# Substitutions in an antibody against the tail terminator

The target is the tail terminator from Paenibacillus, possibly a single domain of it: MALISEIEAIEAFIRAKYPQASYEKQTVPEQPTPGLFVVRFLRDGRTLETGMHYRIDRDYQIIHFARYPEETMPVMSELSAAIYAEGGLPDVHMRFEGFGFAQPVLTENKIYATVGVLQTTVREMKPQRQYDKINHIHPRYV

The starting antibody Fv, numbered sequentially along each chain: VH: EVQLQQSGPELVKPGASVKMSCKASGYTRNDLEFHWVKQKPGQGLEWIGYIDVVLGIKKYNEKFKGKATLTSDKSSSTAYMELSSLTSEDSAVYYCARLWFEGYWGQGTLVTVSA VL: DIVMTQSPATLSVTPGDRVSLSCRASQSINNRLHWYRQKSHESPRLLIKYATELDSGIPSRFSGSGSGSDFTLSINSVEPEDVGVYYCQNATFFDSTFGSGTKLEIK

All structures and binding effects described here are computed, not measured.

## Light F93S and F94R

In CDR-L3, light F93 rests against target L42 and V117, and light F94 against target G100 and F101. How do F93S and F94R together affect binding?

Negatively, the prediction says. The candidate has no reliable placement, perhaps because polar side chains cover this hydrophobic patch poorly. The starting design remains the running best.

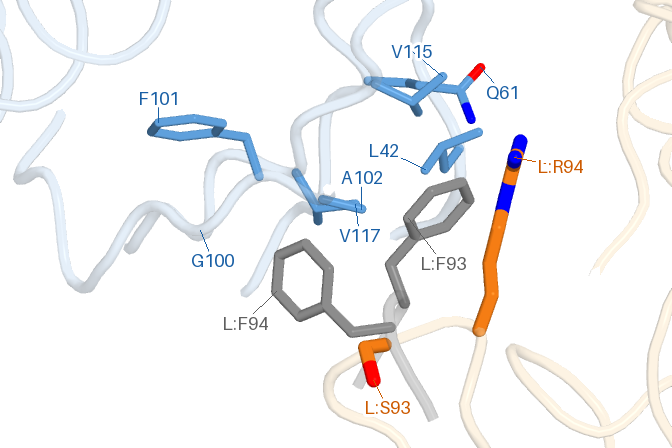
Light F93S and F94R near target L42, F101 and V117, with old side chains gray, new ones orange and target residues blue. Dashes in these pictures mark polar contacts in a single prediction; the text goes by what most predictions agree on, which may be fewer bonds.

## Heavy G56D and I57E

In CDR-H2, heavy G56 has no steady target contact, while heavy I57 leans on target V105. Could G56D with I57E boost binding?

No, predicted binding falls sharply, and the pose is uncertain. Two carboxylates may be costly to place beside a nonpolar surface.

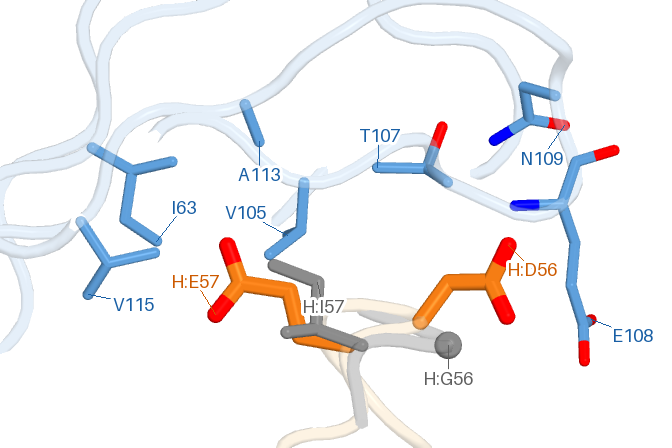
Heavy G56D and I57E, overlaid on the earlier pose, near target V105, T107 and E108.

## Heavy D52V with light N31R and R32F

Heavy D52 forms a salt bridge with target R40, and light N31 grazes target R55 and D57. Light R32 pairs with target D59, touches Q119 and lies near the like-charged R43. Does this candidate gain or lose affinity?

It is predicted to lose affinity, with no dependable pose. Removing two salt bridges is a plausible cause.

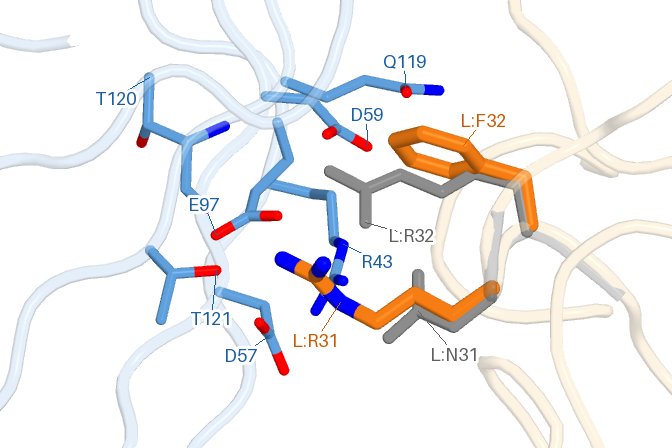
Light N31R and R32F, overlaid on the earlier pose, near target D57, D59 and E97.

## Heavy D52L and F101N with light R32K

Heavy D52 and light R32 pair with target R40 and D59 respectively, and heavy F101 lies against target L42 and R43. Is this candidate worth synthesizing for tighter binding?

No, it is expected to bind worse. Its placement is unresolved; losing the charge opposite target R40 may contribute, though no substitution is isolated.

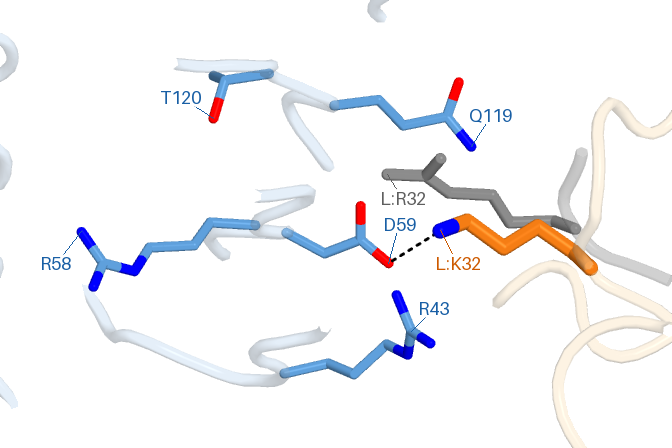
Light R32K near target R43, D59 and Q119.

## Heavy I57F with light F93L and F94H

Heavy I57 touches target V105, while light F93 and F94 cover the patch around target V117 and F101. What is the impact of replacing all three?

Strongly negative, according to the prediction, and no convincing pose emerges. Side-chain shape may matter here as well as hydrophobicity.

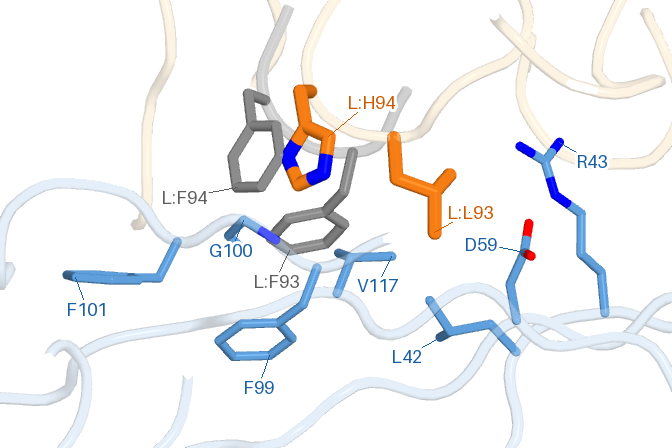
Light F93L and F94H near target L42, F101 and V117.

## Light Y50D

Light Y50, in CDR-L2, lies along target R43 and hydrogen-bonds to it. Could Y50D strengthen binding?

No, predicted binding weakens, with no trustworthy pose. Aspartate could attract arginine, but probably lacks the reach and packing surface of tyrosine.

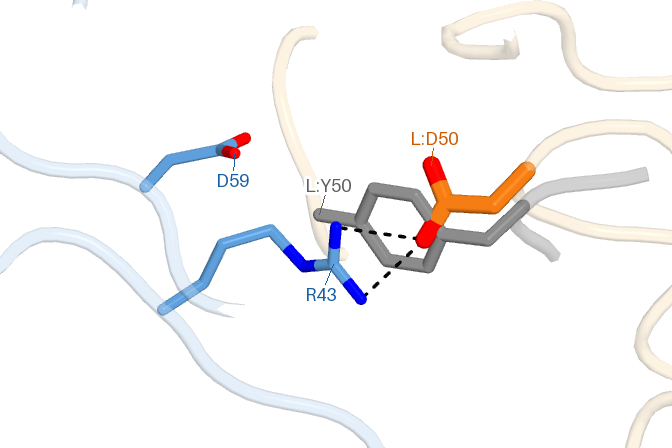
Light Y50D near target R43 and D59.

## Heavy K58Q and F101Q

Heavy K58 makes no lasting contact, and heavy F101, in CDR-H3, rests on target L42 and R43. Does placing glutamine at both positions gain or lose affinity?

It gains predicted affinity, and this candidate becomes the running best. Heavy Q58 brushes target V105, while heavy Q101 and W100 both meet target L42. Light R32 adds a salt bridge to target D57 and a hydrogen bond to the R58 backbone. The interface may settle better, though neither substitution can be credited alone.

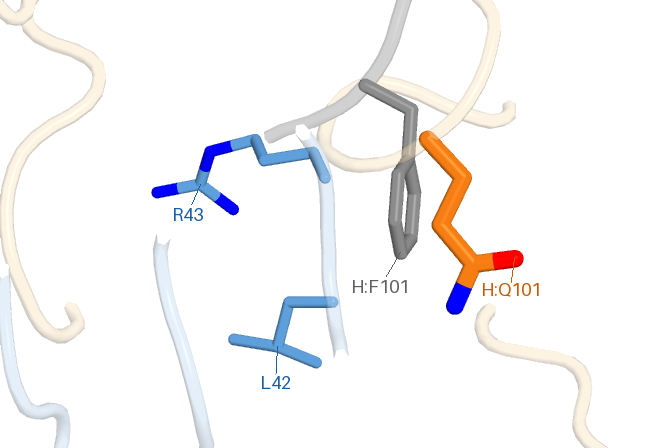
Heavy F101Q near target L42 and R43.

## Light N31R

Light N31, in CDR-L1, now hydrogen-bonds to target D57. Is N31R alone worth making for tighter binding?

Yes, predicted binding improves, and the substitution is kept. The arginine forms salt bridges with target D57 and E97 and a hydrogen bond to T121, which apparently outweigh lying against the positive R55. The earlier loss involving N31R therefore probably reflects its companions or the different background.

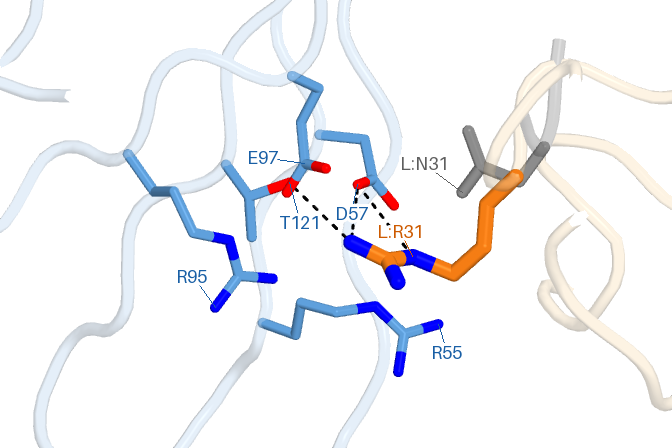
Light N31R near target R55, D57, E97 and T121.

## Light F93K

In the running best, light F93 sits against target V117. How does F93K affect binding?

The predicted effect is negative. Lysine still reaches target V117, so the contacts alone do not explain the loss; partly burying a charge may be the cost.

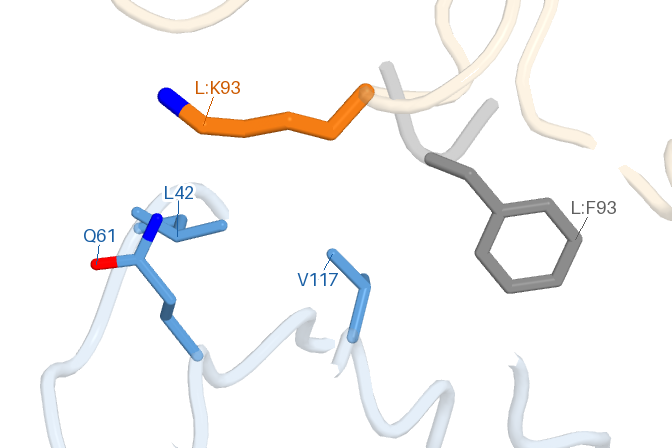
Light F93K, with the earlier binder overlaid on the new pose, near target L42, Q61 and V117.

## Light F93D

Could F93D, which replaces the same light-chain ring on target V117 with an acid, boost binding?

No, binding is expected to fall. Aspartate only skims target Q119, light F94 loses target F101, and light R31 loses its bond to target T121. With either charge disfavored, the position seems to prefer a nonpolar side chain.

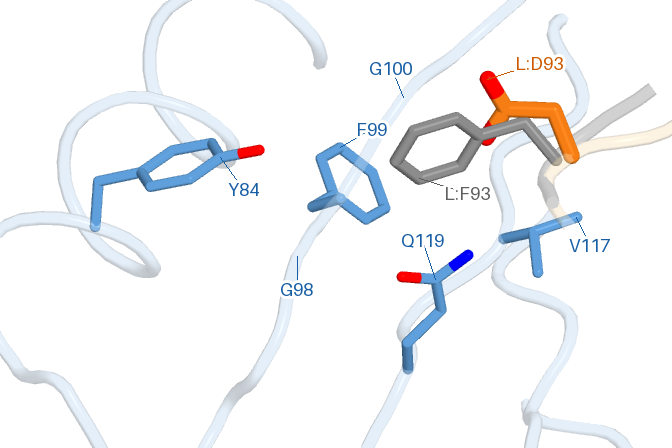
Light F93D near target F99, V117 and Q119.

## Heavy L55G with light N30Y

Heavy L55 contacts target V28, and light N30 hydrogen-bonds to target Q119. Does this pair of substitutions gain or lose affinity?

It loses a great deal of predicted affinity. Heavy G55 scarcely reaches target V28 and T107, although light Y30 bonds to the target E97 backbone and heavy I57 picks up target I63 and A113. Lost leucine packing, a looser loop or the bulky tyrosine could each contribute.

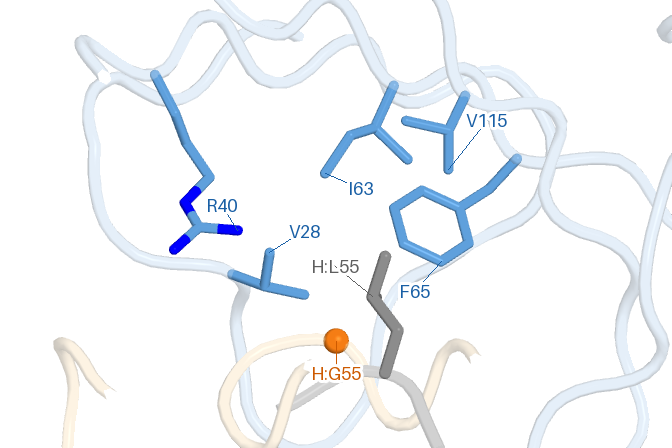
Heavy L55G near target V28, I63 and F65.

## Heavy Q101Y

Heavy Q101 now only grazes target L42. Is Q101Y worth synthesizing for a tighter binder?

No, it is predicted to bind worse. Tyrosine makes the same faint contact, leaving the loss unexplained, though a ring seems to offer no advantage here.

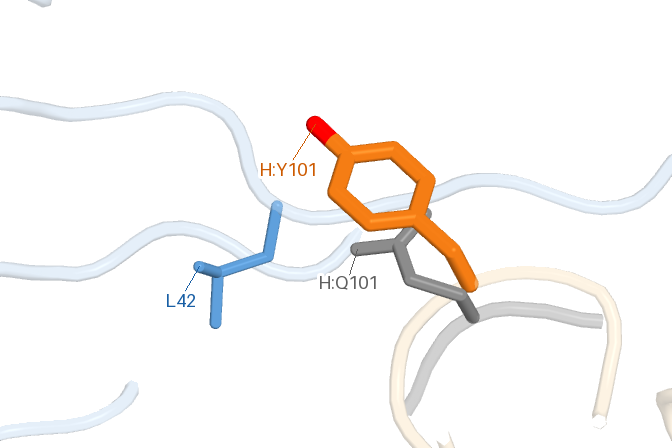
Heavy Q101Y near target L42.

## Heavy L55V

Heavy L55 leans on target V28. What impact does L55V have?

A negligible one is predicted, so the running best keeps leucine. Valine lightly touches several target residues, including V28, I63 and F65, while light Y50 loses its hydrogen bond to target R43. A smaller aliphatic side chain appears adequate.

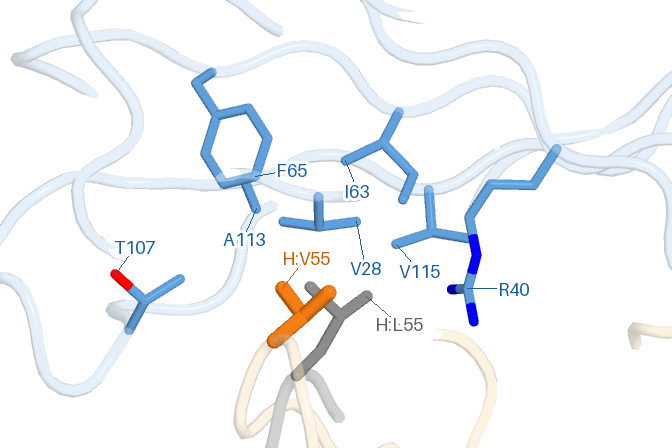
Heavy L55V near target V28, I63 and F65.

## Light A91Q

Light A91, in CDR-L3, hydrogen-bonds through its backbone to target R43. Could A91Q improve binding?

Yes, computed binding improves, and the substitution carries forward. The contacts give no clear reason, since glutamine has no steady target partner. Elsewhere, heavy L55 gains target I63 and light R31 loses its bond to target T121, suggesting an indirect effect.

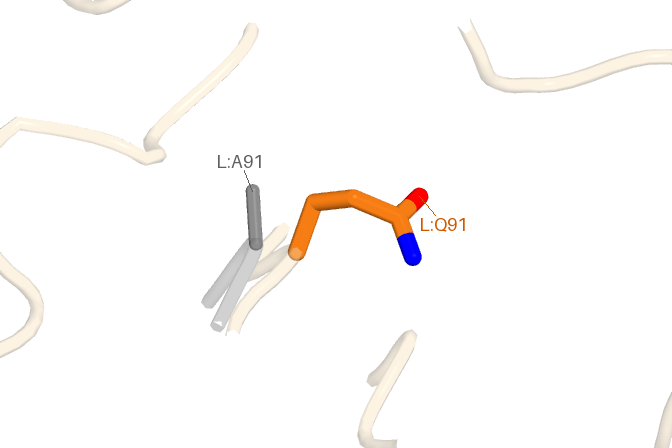
Light A91Q, with no target residue close enough to be drawn.

## Heavy L55N with light N30R and F93L

Heavy L55 rests on target V28 and I63, light N30 bonds to target Q119, and light F93 spans target G98 to G100, V117 and Q119. Does this candidate gain or lose affinity?

It loses heavily in the prediction and cannot be placed reliably. Disturbing two hydrophobic contacts at once may be responsible.

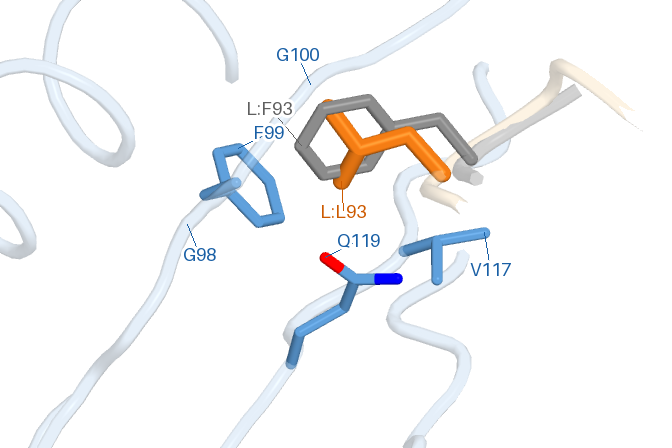
Light F93L near target G98, F99, G100, V117 and Q119.

## Heavy V54A and W100D with light N30L

Heavy V54 touches target V28, heavy W100 lies against target R43, and light N30 bonds to target Q119. Is this candidate worth making for tighter binding?

Yes, it is expected to bind better and becomes the running best. Heavy A54 retains target V28, heavy D100 just reaches target R43, and light L30 brushes target E97 and Q119. Light R31 also gains packing against target D57. An acid near target R43 may help, but the three effects cannot be separated.

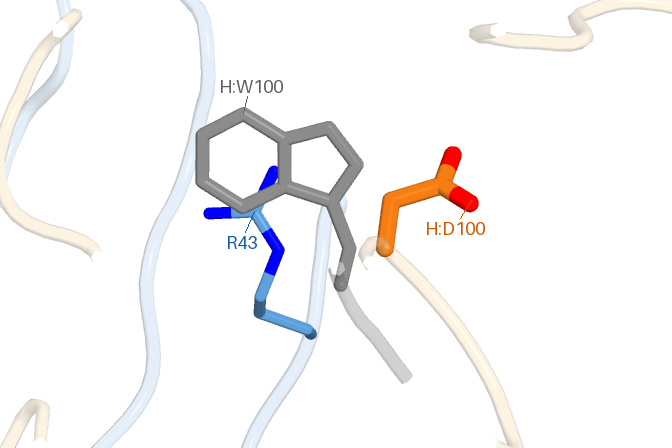
Heavy W100D near target R43.

## Heavy E33L, Q58A and G103N

Heavy E33, in CDR-H1, forms a salt bridge with target R43, while heavy Q58 and G103 have no stable target contacts. How do these three substitutions affect binding?

Positively, the prediction says, and all are kept. Heavy L33 lightly touches target R40, L42 and Q61; heavy A58 and N103 remain without steady partners. Heavy Q101 gains hydrogen bonds to the backbone of target F41 and L42, and light Q91 bonds to target R43. Removing the glutamate may let neighboring loops engage this strand, though that is not tested alone.

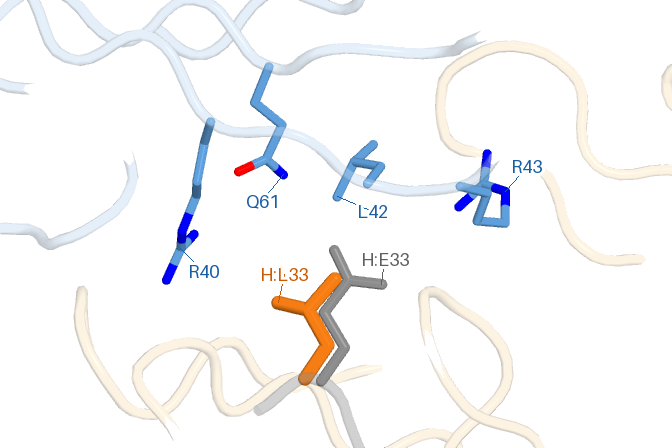
Heavy E33L near target R40, L42, R43 and Q61.

## The resulting design

The last candidate is the overall best, with a confidently modelled interface and far better predicted binding than the start. It carries heavy E33L, V54A, K58A, W100D, F101Q and G103N, with light N30L, N31R and A91Q.

Its sequence is: VH: EVQLQQSGPELVKPGASVKMSCKASGYTRNDLLFHWVKQKPGQGLEWIGYIDVALGIAKYNEKFKGKATLTSDKSSSTAYMELSSLTSEDSAVYYCARLDQENYWGQGTLVTVSA VL: DIVMTQSPATLSVTPGDRVSLSCRASQSILRRLHWYRQKSHESPRLLIKYATELDSGIPSRFSGSGSGSDFTLSINSVEPEDVGVYYCQNQTFFDSTFGSGTKLEIK

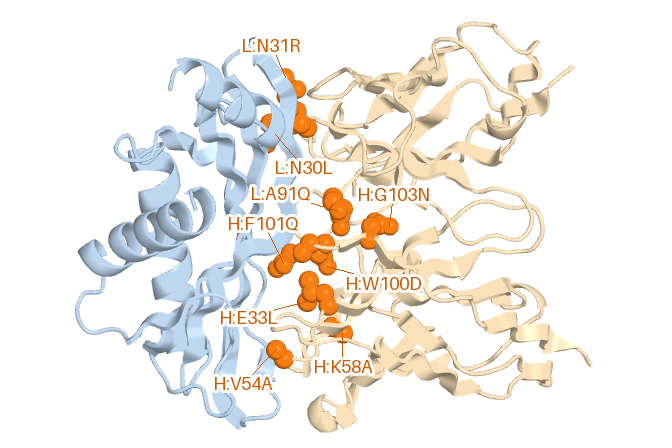
The whole final complex, with the target pale blue, the binder pale orange and side chains that differ from the start as orange spheres.

## What this target wants from a binder

The predictions favor hydrophobic cover in two places. Phenylalanines at light 93 and 94 suit the target strands around G100, F101 and V117. Aliphatic side chains at heavy 54, 55 and 57 suit target V28, I63 and V105, with leucine or valine acceptable at heavy 55.

Elsewhere they favor matched charges and hydrogen bonds: arginines at light 31 and 32 facing target D57 and D59, and aspartates at heavy 52 and 100 facing target R40 and R43. Light Y50, light Q91 and heavy Q101 line the target strand from F41 to G45.

They argue against charges at light 93 and aspartate at light 50. On the less direct evidence of combined substitutions, they also disfavor acids at heavy 56 and 57, glycine or asparagine at heavy 55, and giving up heavy D52 or either light-chain phenylalanine at 93 and 94.